A glutamate on one of the target's helices sits at the center of this binding site, with a nanobody's CDR2 backbone hydrogen-bonded to it and CDR3 packed alongside. The target is a polymerase beta nucleotidyltransferase domain-containing protein, possibly just one domain of it. Every structure here is computed, and every change in binding reflects how a model rates the predicted interface, with nothing measured.

Target sequence: MAIDLGGGSSQYLQEELERISGIIIKNCRPEKIILFGSLAGGRAKEYSDLDLVVVMKTDMRFMDRLLFLARLTKPQVGVDFLVYTPEEFRQMMEDGNLFLKEEVVKKGVVLYDSGAAGIHGLA

Starting nanobody: QVQLVESVGGLVQPGDSLRLSCAASGPTSSSYAMAWFRQVPGKEREFVSHIGSFGTTVYADSVEGRFTISRDSAKRTVYLQMNTLAPEDTAAYYCAASSWRFIALNNAADYDSWGQGTLVTVSS

Here is the predicted structure of the unmutated complex.
Amino acid sequence: MAIDLGGGSSQYLQEELERISGIIIKNCRPEKIILFGSLAGGRAKEYSDLDLVVVMKTDMRFMDRLLFLARLTKPQVGVDFLVYTPEEFRQMMEDGNLFLKEEVVKKGVVLYDSGAAGIHGLA
Amino acid sequence: QVQLVESVGGLVQPGDSLRLSCAASGPTSSSYAMAWFRQVPGKEREFVSHIGSFGTTVYADSVEGRFTISRDSAKRTVYLQMNTLAPEDTAAYYCAASSWRFIALNNAADYDSWGQGTLVTVSS
Repeated sequence: MAIDLGGGSSQYLQEELERISGIIIKNCRPEKIILFGSLAGGRAKEYSDLDLVVVMKTDMRFMDRLLFLARLTKPQVGVDFLVYTPEEFRQMMEDGNLFLKEEVVKKGVVLYDSGAAGIHGLA
Repeated sequence: QVQLVESVGGLVQPGDSLRLSCAASGPTSSSYAMAWFRQVPGKEREFVSHIGSFGTTVYADSVEGRFTISRDSAKRTVYLQMNTLAPEDTAAYYCAASSWRFIALNNAADYDSWGQGTLVTVSS
């Protein structure tokens, strides 16, 4: 039975999120994709932004990563891409970064995790 | 609850192709995320392929370019086309579905319905 996620605009955001995630996975081979913000809380309104943390290897400067993903995915809704390398993400977590700890890791939804791919989550 | 039934697998030669199907039944819709996992005895179950509620596909690196997941929503059936099979593809293949997650991708814990498994053997 399909889970009722609210009105049609919520379904539109979910479809866009699925499309964007697939493109990123295929082209960037990320370690993690984490959804945070209002949609991660289970309901979104029309005009809600998608808020994504993407952990992936890259030589790009931090500011260029957003532009790269925006060009790659061509979002049809507002999207906030925060792109960290695995090393940056690990270091920020070890340093106790409150945004990552509270908004991304604690409240967010891990959409993709290459480290858990098919093995450690099976009971 | 959704019930999943995989097609019969088979014994094939290296380089052969095989198509698995997984039929869903019960009070459900085509909005389920569905996936294939596989397991070699003595090893943990491994992600193979995923098709999302809206048709996005994801593949494990080991099968990308060789396997294709697809869905026929009218028949409520998901397929795994396996090409260029090799002995390392020998495993029990399981179909899975998730009705409770926004996106269920490569994490088996995100899937709450599972088929019985079907054996694919690629001779060495």

Residues are numbered sequentially along each chain, without an antibody numbering scheme. The glutamate is the target's E18, held by the binder's S53, F54, G55 and T56. Nearby, CDR3 reaches the target's L17, L111 and Y112, while the framework residues D61 and E64 form salt bridges with the target's R29. Each round is compared with the reference, the best design so far, beginning with this one.

What does N106D do in CDR3? The binder's N106 rests against the target's Y112 and hydrogen-bonds to the backbone of D113. Predicted affinity falls sharply, and the model cannot place the variant reliably. Aspartate keeps the shape of asparagine but cannot donate a side-chain hydrogen bond, and it brings a negative charge near D113. Either could explain the loss.

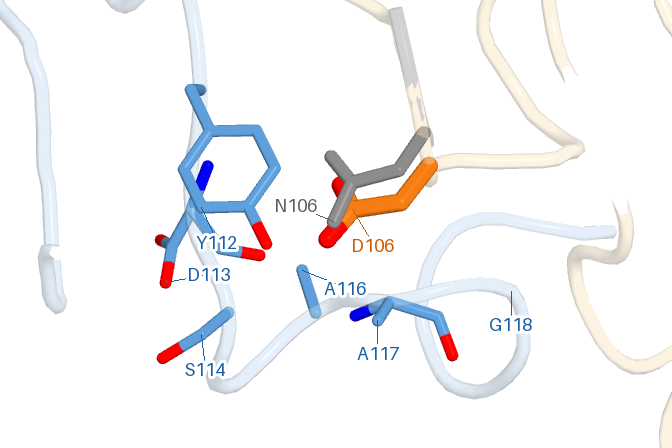
N106D laid onto the reference pose, with the old side chain in gray, the new one in orange, and target residues including Y112 and D113 in blue. Throughout, dashed lines are the polar contacts of just the one model drawn; the description keeps to bonds found in a majority of the models.

How does the pair F54I/I103N fare? The binder's F54 lies across the target's Q11, Q14, E15 and E18, while I103 packs against L17, E18 and L111. The result is a large fall in predicted affinity, with no dependable pose. Losing an aromatic ring and making a hydrophobic contact polar could both hurt, and this round cannot separate them.

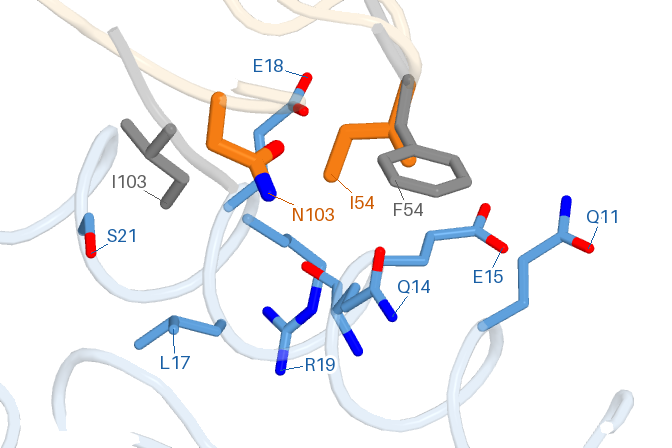
F54I/I103N on the reference pose, near the target's Q14, L17 and E18.

What about R101V, at a CDR3 arginine that only grazes the target's V109? Predicted affinity falls steeply, and no convincing complex emerges. So light a contact does not explain so large an effect, though the arginine's reach or charge may matter.

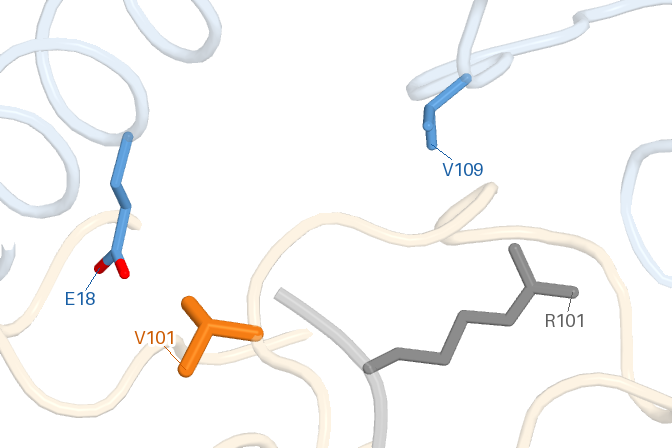
R101V on the reference pose, with the target's E18 and V109.

How does P27V/R101Y compare? The binder's P27, in CDR1, has no consistent contact with the target, and R101 has only its brush with V109. Predicted affinity falls far below the reference, leaving the pose uncertain. The earlier round makes the lost arginine a suspect, but either substitution could be responsible.

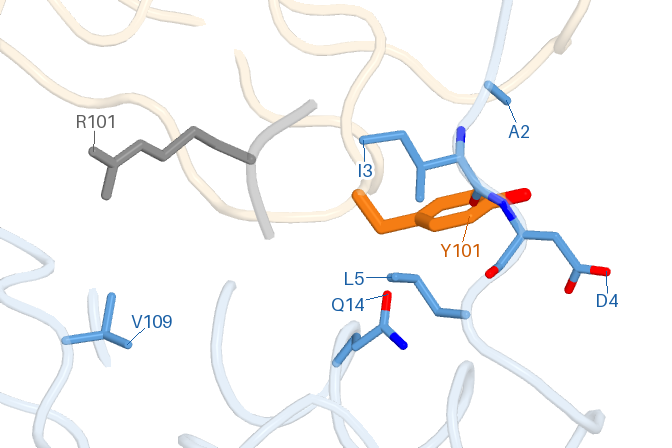
R101Y on the reference pose, with target residues including I3, Q14 and V109.

What happens with Y32D/F54T? The binder's Y32, also in CDR1, makes no lasting target contact, whereas F54 covers the helix from Q11 to E18. There is a steep fall in predicted affinity, and the nanobody finds no clear placement. Threonine may be too small to replace the ring, although the new charge at position 32 could also contribute.

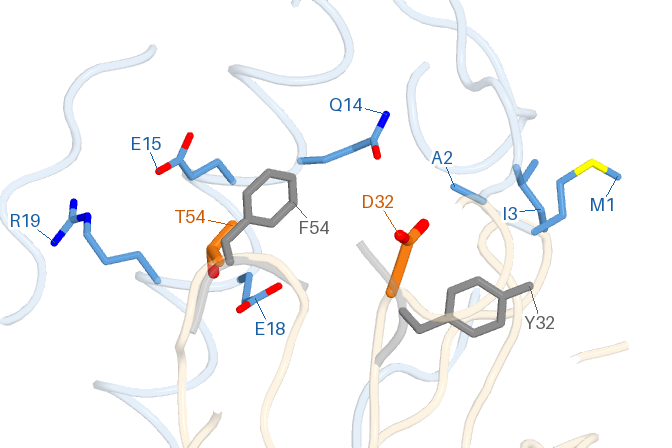
Y32D/F54T on the reference pose, with target residues including A2, Q14 and E18.

And F54H on its own? This puts a smaller, more polar ring where phenylalanine meets the target's Q11, Q14, E15 and E18. Predicted affinity falls a long way, with no trustworthy pose. Although these target residues are polar, their side chains have carbon-rich stems, which probably suit a broad nonpolar face better than they suit histidine.

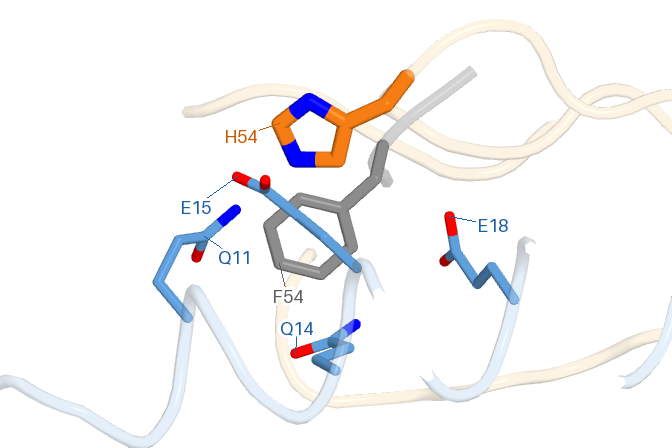
F54H beside the target's Q11, Q14, E15 and E18.

Does F54K behave differently? It offers a positive charge where the phenylalanine touches the target's acidic E15 and E18. Again predicted affinity falls heavily, and the model settles on no binding mode. A possible salt bridge seems a poor trade for flat hydrophobic packing, a reading consistent with the isoleucine, threonine and histidine variants.

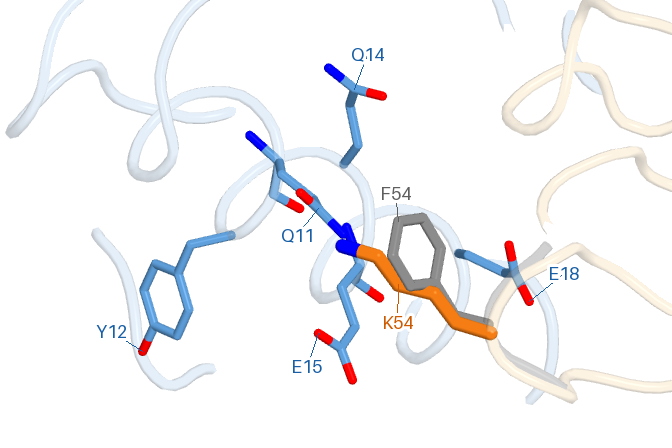
F54K on the reference pose, near the target's Q11, E15 and E18.

What comes of S99M/N106Y, both in CDR3? The binder's S99 has no regular partner on the target, while N106 meets Y112 and the D113 backbone. Predicted affinity falls by a wide margin, and the complex is poorly defined. Tyrosine may be too bulky to reproduce the asparagine's hydrogen bond, but the methionine's share of the loss is unknown.

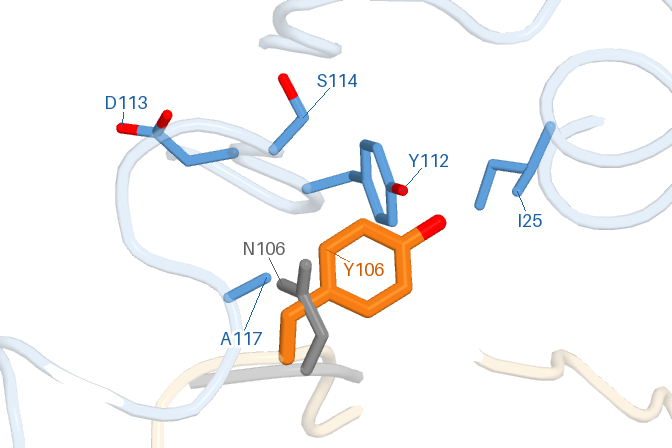
N106Y on the reference pose, with the target's I25, Y112 and D113.

What does S99L do alone, at that same serine with no stable target contact? It brings a large fall in predicted affinity and no reliable pose. The contacts offer no explanation. One possibility, which also fits the methionine variant, is that a bigger side chain here disturbs the shape of CDR3.

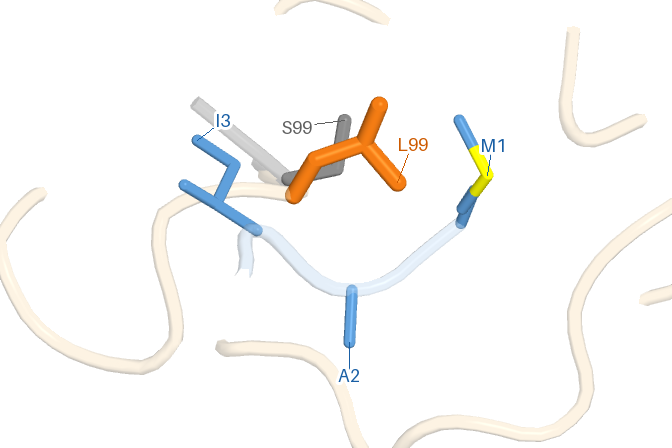
S99L on the reference pose, near the target's M1, A2 and I3.

How does P27V do by itself? The proline it replaces has no consistent contact with the target. Predicted affinity holds about level, and the reference stays as it is. The pose shifts, but valine finds no lasting partner either, so this position appears to tolerate the exchange.

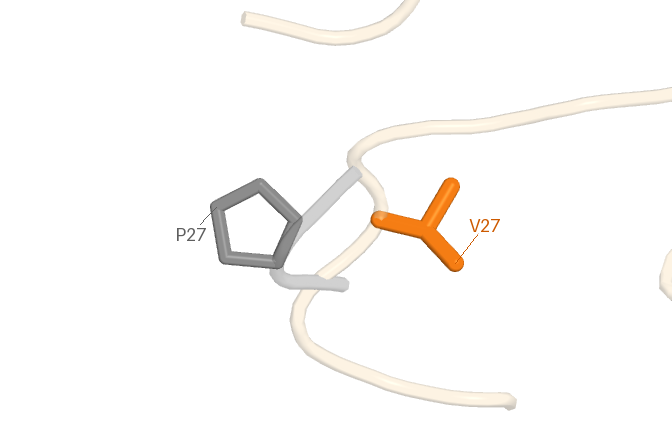
P27V, with no target residue close enough to be drawn.

And R101Y by itself, replacing the arginine that skims the target's V109? Predicted affinity falls drastically, with no credible placement. This substitution is therefore enough to account for the result of P27V/R101Y. An aromatic ring appears no better a stand-in for arginine than valine is.

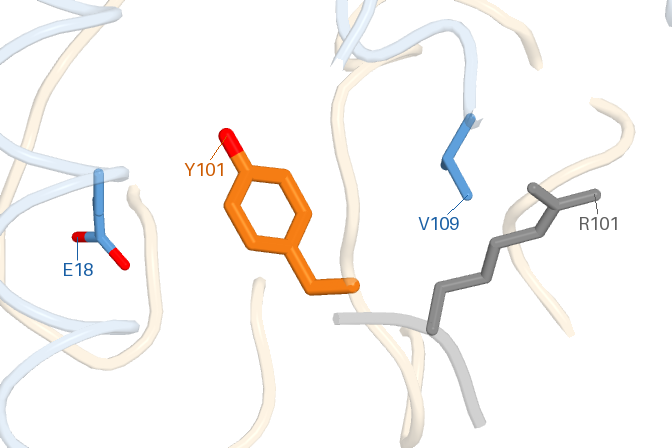
R101Y on the reference pose, with the target's E18 and V109.

Where does S29Y/R101I land? The binder's S29, in CDR1, has no persistent target contact, and R101 sits at the edge of V109. Predicted affinity falls far short of the reference, and the pose is unresolved. The tyrosine's effect is not isolated, but every variant that removes R101 has now fared this way.

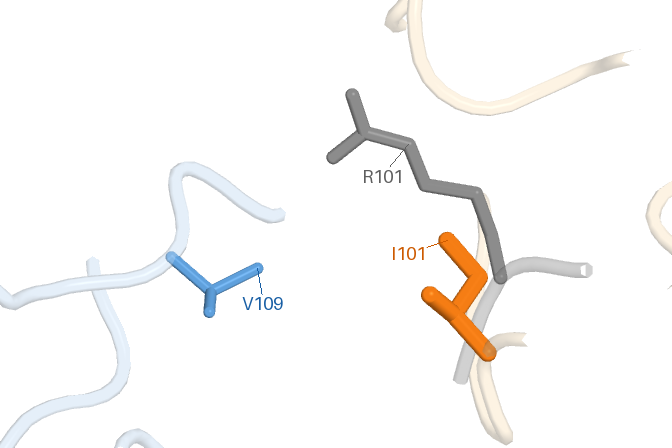
R101I beside the target's V109.

What about N106R? A long, positive side chain replaces the asparagine that lies against the target's Y112 and bonds to the D113 backbone. The fall in predicted affinity is large, and the model has no firm pose to offer. With aspartate, tyrosine and arginine variants all faring poorly, the position seems to need a compact, neutral hydrogen-bonding group.

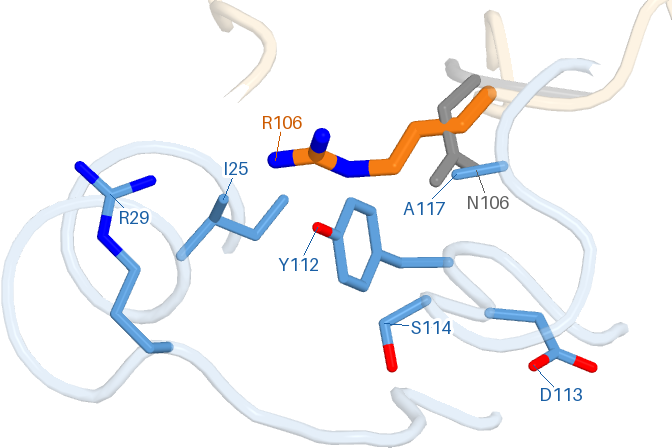
N106R on the reference pose, with the target's R29, Y112 and D113.

What is the effect of V58I, which adds one carbon to the CDR2 valine resting on the target's I25? Predicted affinity rises, and this design becomes the reference. I58 still packs against I25, and the extra carbon plausibly makes a snugger hydrophobic fit. The pose also shifts, and the binder's L105 loses contact with Y112, so the gain may not be purely local.

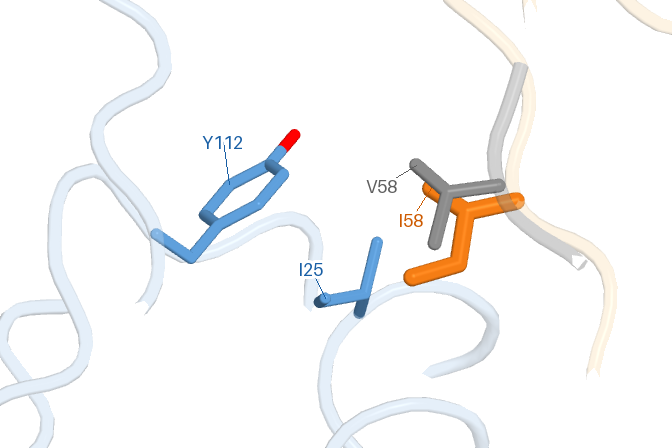
V58I with the target's I25 and Y112.

How does F102M/L105I fare on top of V58I? The binder's F102, which started against the target's Q14, L17 and L35, now packs on A2, I3 and D4, while L105 touches L111. Predicted affinity rises, and both substitutions join the reference. M102 only brushes the target's G6, Q14 and E18, whereas I105 packs against I25 and Y112. Isoleucine may fit that hydrophobic patch better, or methionine may let the loop settle more easily. Neither is tested alone, so the credit belongs to the pair.

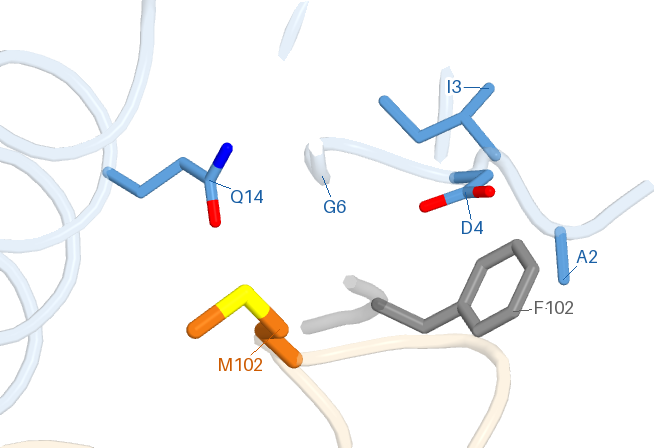
F102M with the target's A2, I3, D4, G6 and Q14.

What does S53R do in CDR2, where the serine's backbone hydrogen-bonds to the target's E18? Predicted affinity falls, and the substitution is not kept. R53 retains the backbone bond and adds a hydrogen bond to Q14, but the pose moves and the binder's I103 loses its packing against L111. The new polar contact probably does not make up for the lost hydrophobic one.

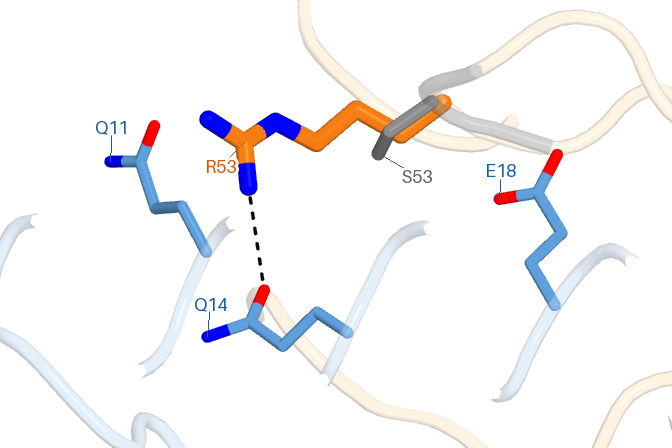
S53R beside the target's Q11, Q14 and E18.

And I105G, which removes the side chain lying against the target's I25 and Y112? Predicted affinity falls sharply, and no well-defined complex remains. Glycine probably leaves a gap and loosens the loop, whereas both leucine and isoleucine supply hydrophobic bulk here.

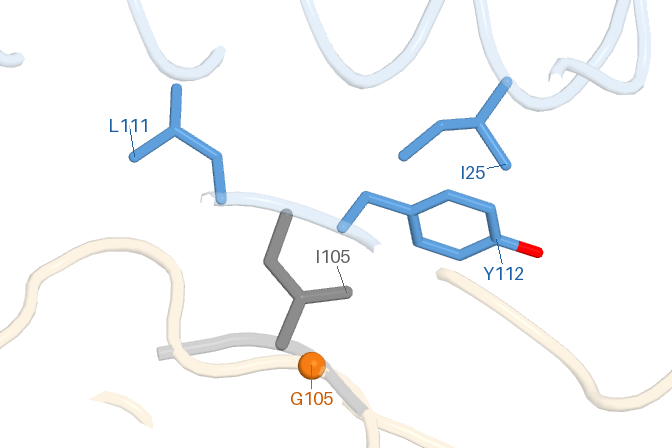
I105G on the reference pose, with the target's I25, L111 and Y112.

The best design overall is V58I/F102M/L105I. Its predicted affinity is far above that of the starting nanobody, although the modelled interface is only moderately confident.

Final sequence: QVQLVESVGGLVQPGDSLRLSCAASGPTSSSYAMAWFRQVPGKEREFVSHIGSFGTTIYADSVEGRFTISRDSAKRTVYLQMNTLAPEDTAAYYCAASSWRMIAINNAADYDSWGQGTLVTVSS

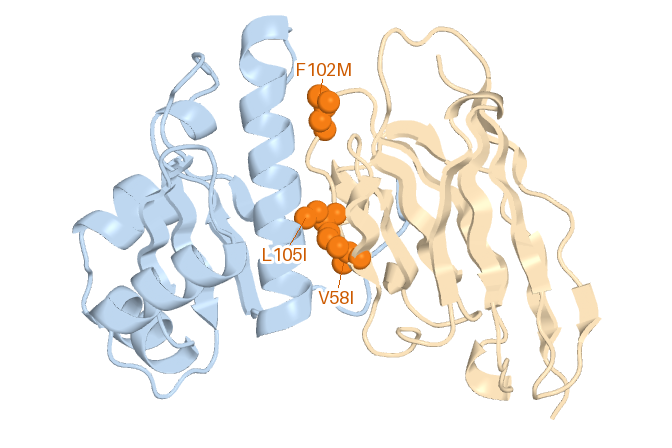
The final complex, with the target in pale blue, the binder in pale orange, and the side chains that differ from the start as orange spheres.

So what does this target want from a binder? On its helix, the predictions favor a CDR2 whose residues 53 to 56 hold E18 through backbone hydrogen bonds, helped by the T56 side chain, with phenylalanine at 54 covering Q11, Q14, E15 and E18. On the neighboring hydrophobic surface they favor aliphatic side chains: the binder's I58 against I25, I103 against L17 and L111, and I105, introduced together with M102, against I25 and Y112.

Along the target's strand, they favor asparagine at binder position 106 for Y112 and the D113 backbone, and arginine at 101. In the final model that arginine hydrogen-bonds to the backbone of V110, which may help explain its importance. The binder's D61 salt bridge with R29 and its W100 contact with A2 complete the interface, though neither is tested by substitution.

The predictions argue against giving up F54, R101 or N106, adding bulk at position 99, placing arginine at 53, or stripping the side chain from 105. What they reward is modest reshaping of hydrophobic side chains while the hydrogen bonds to E18 and D113 stay in place.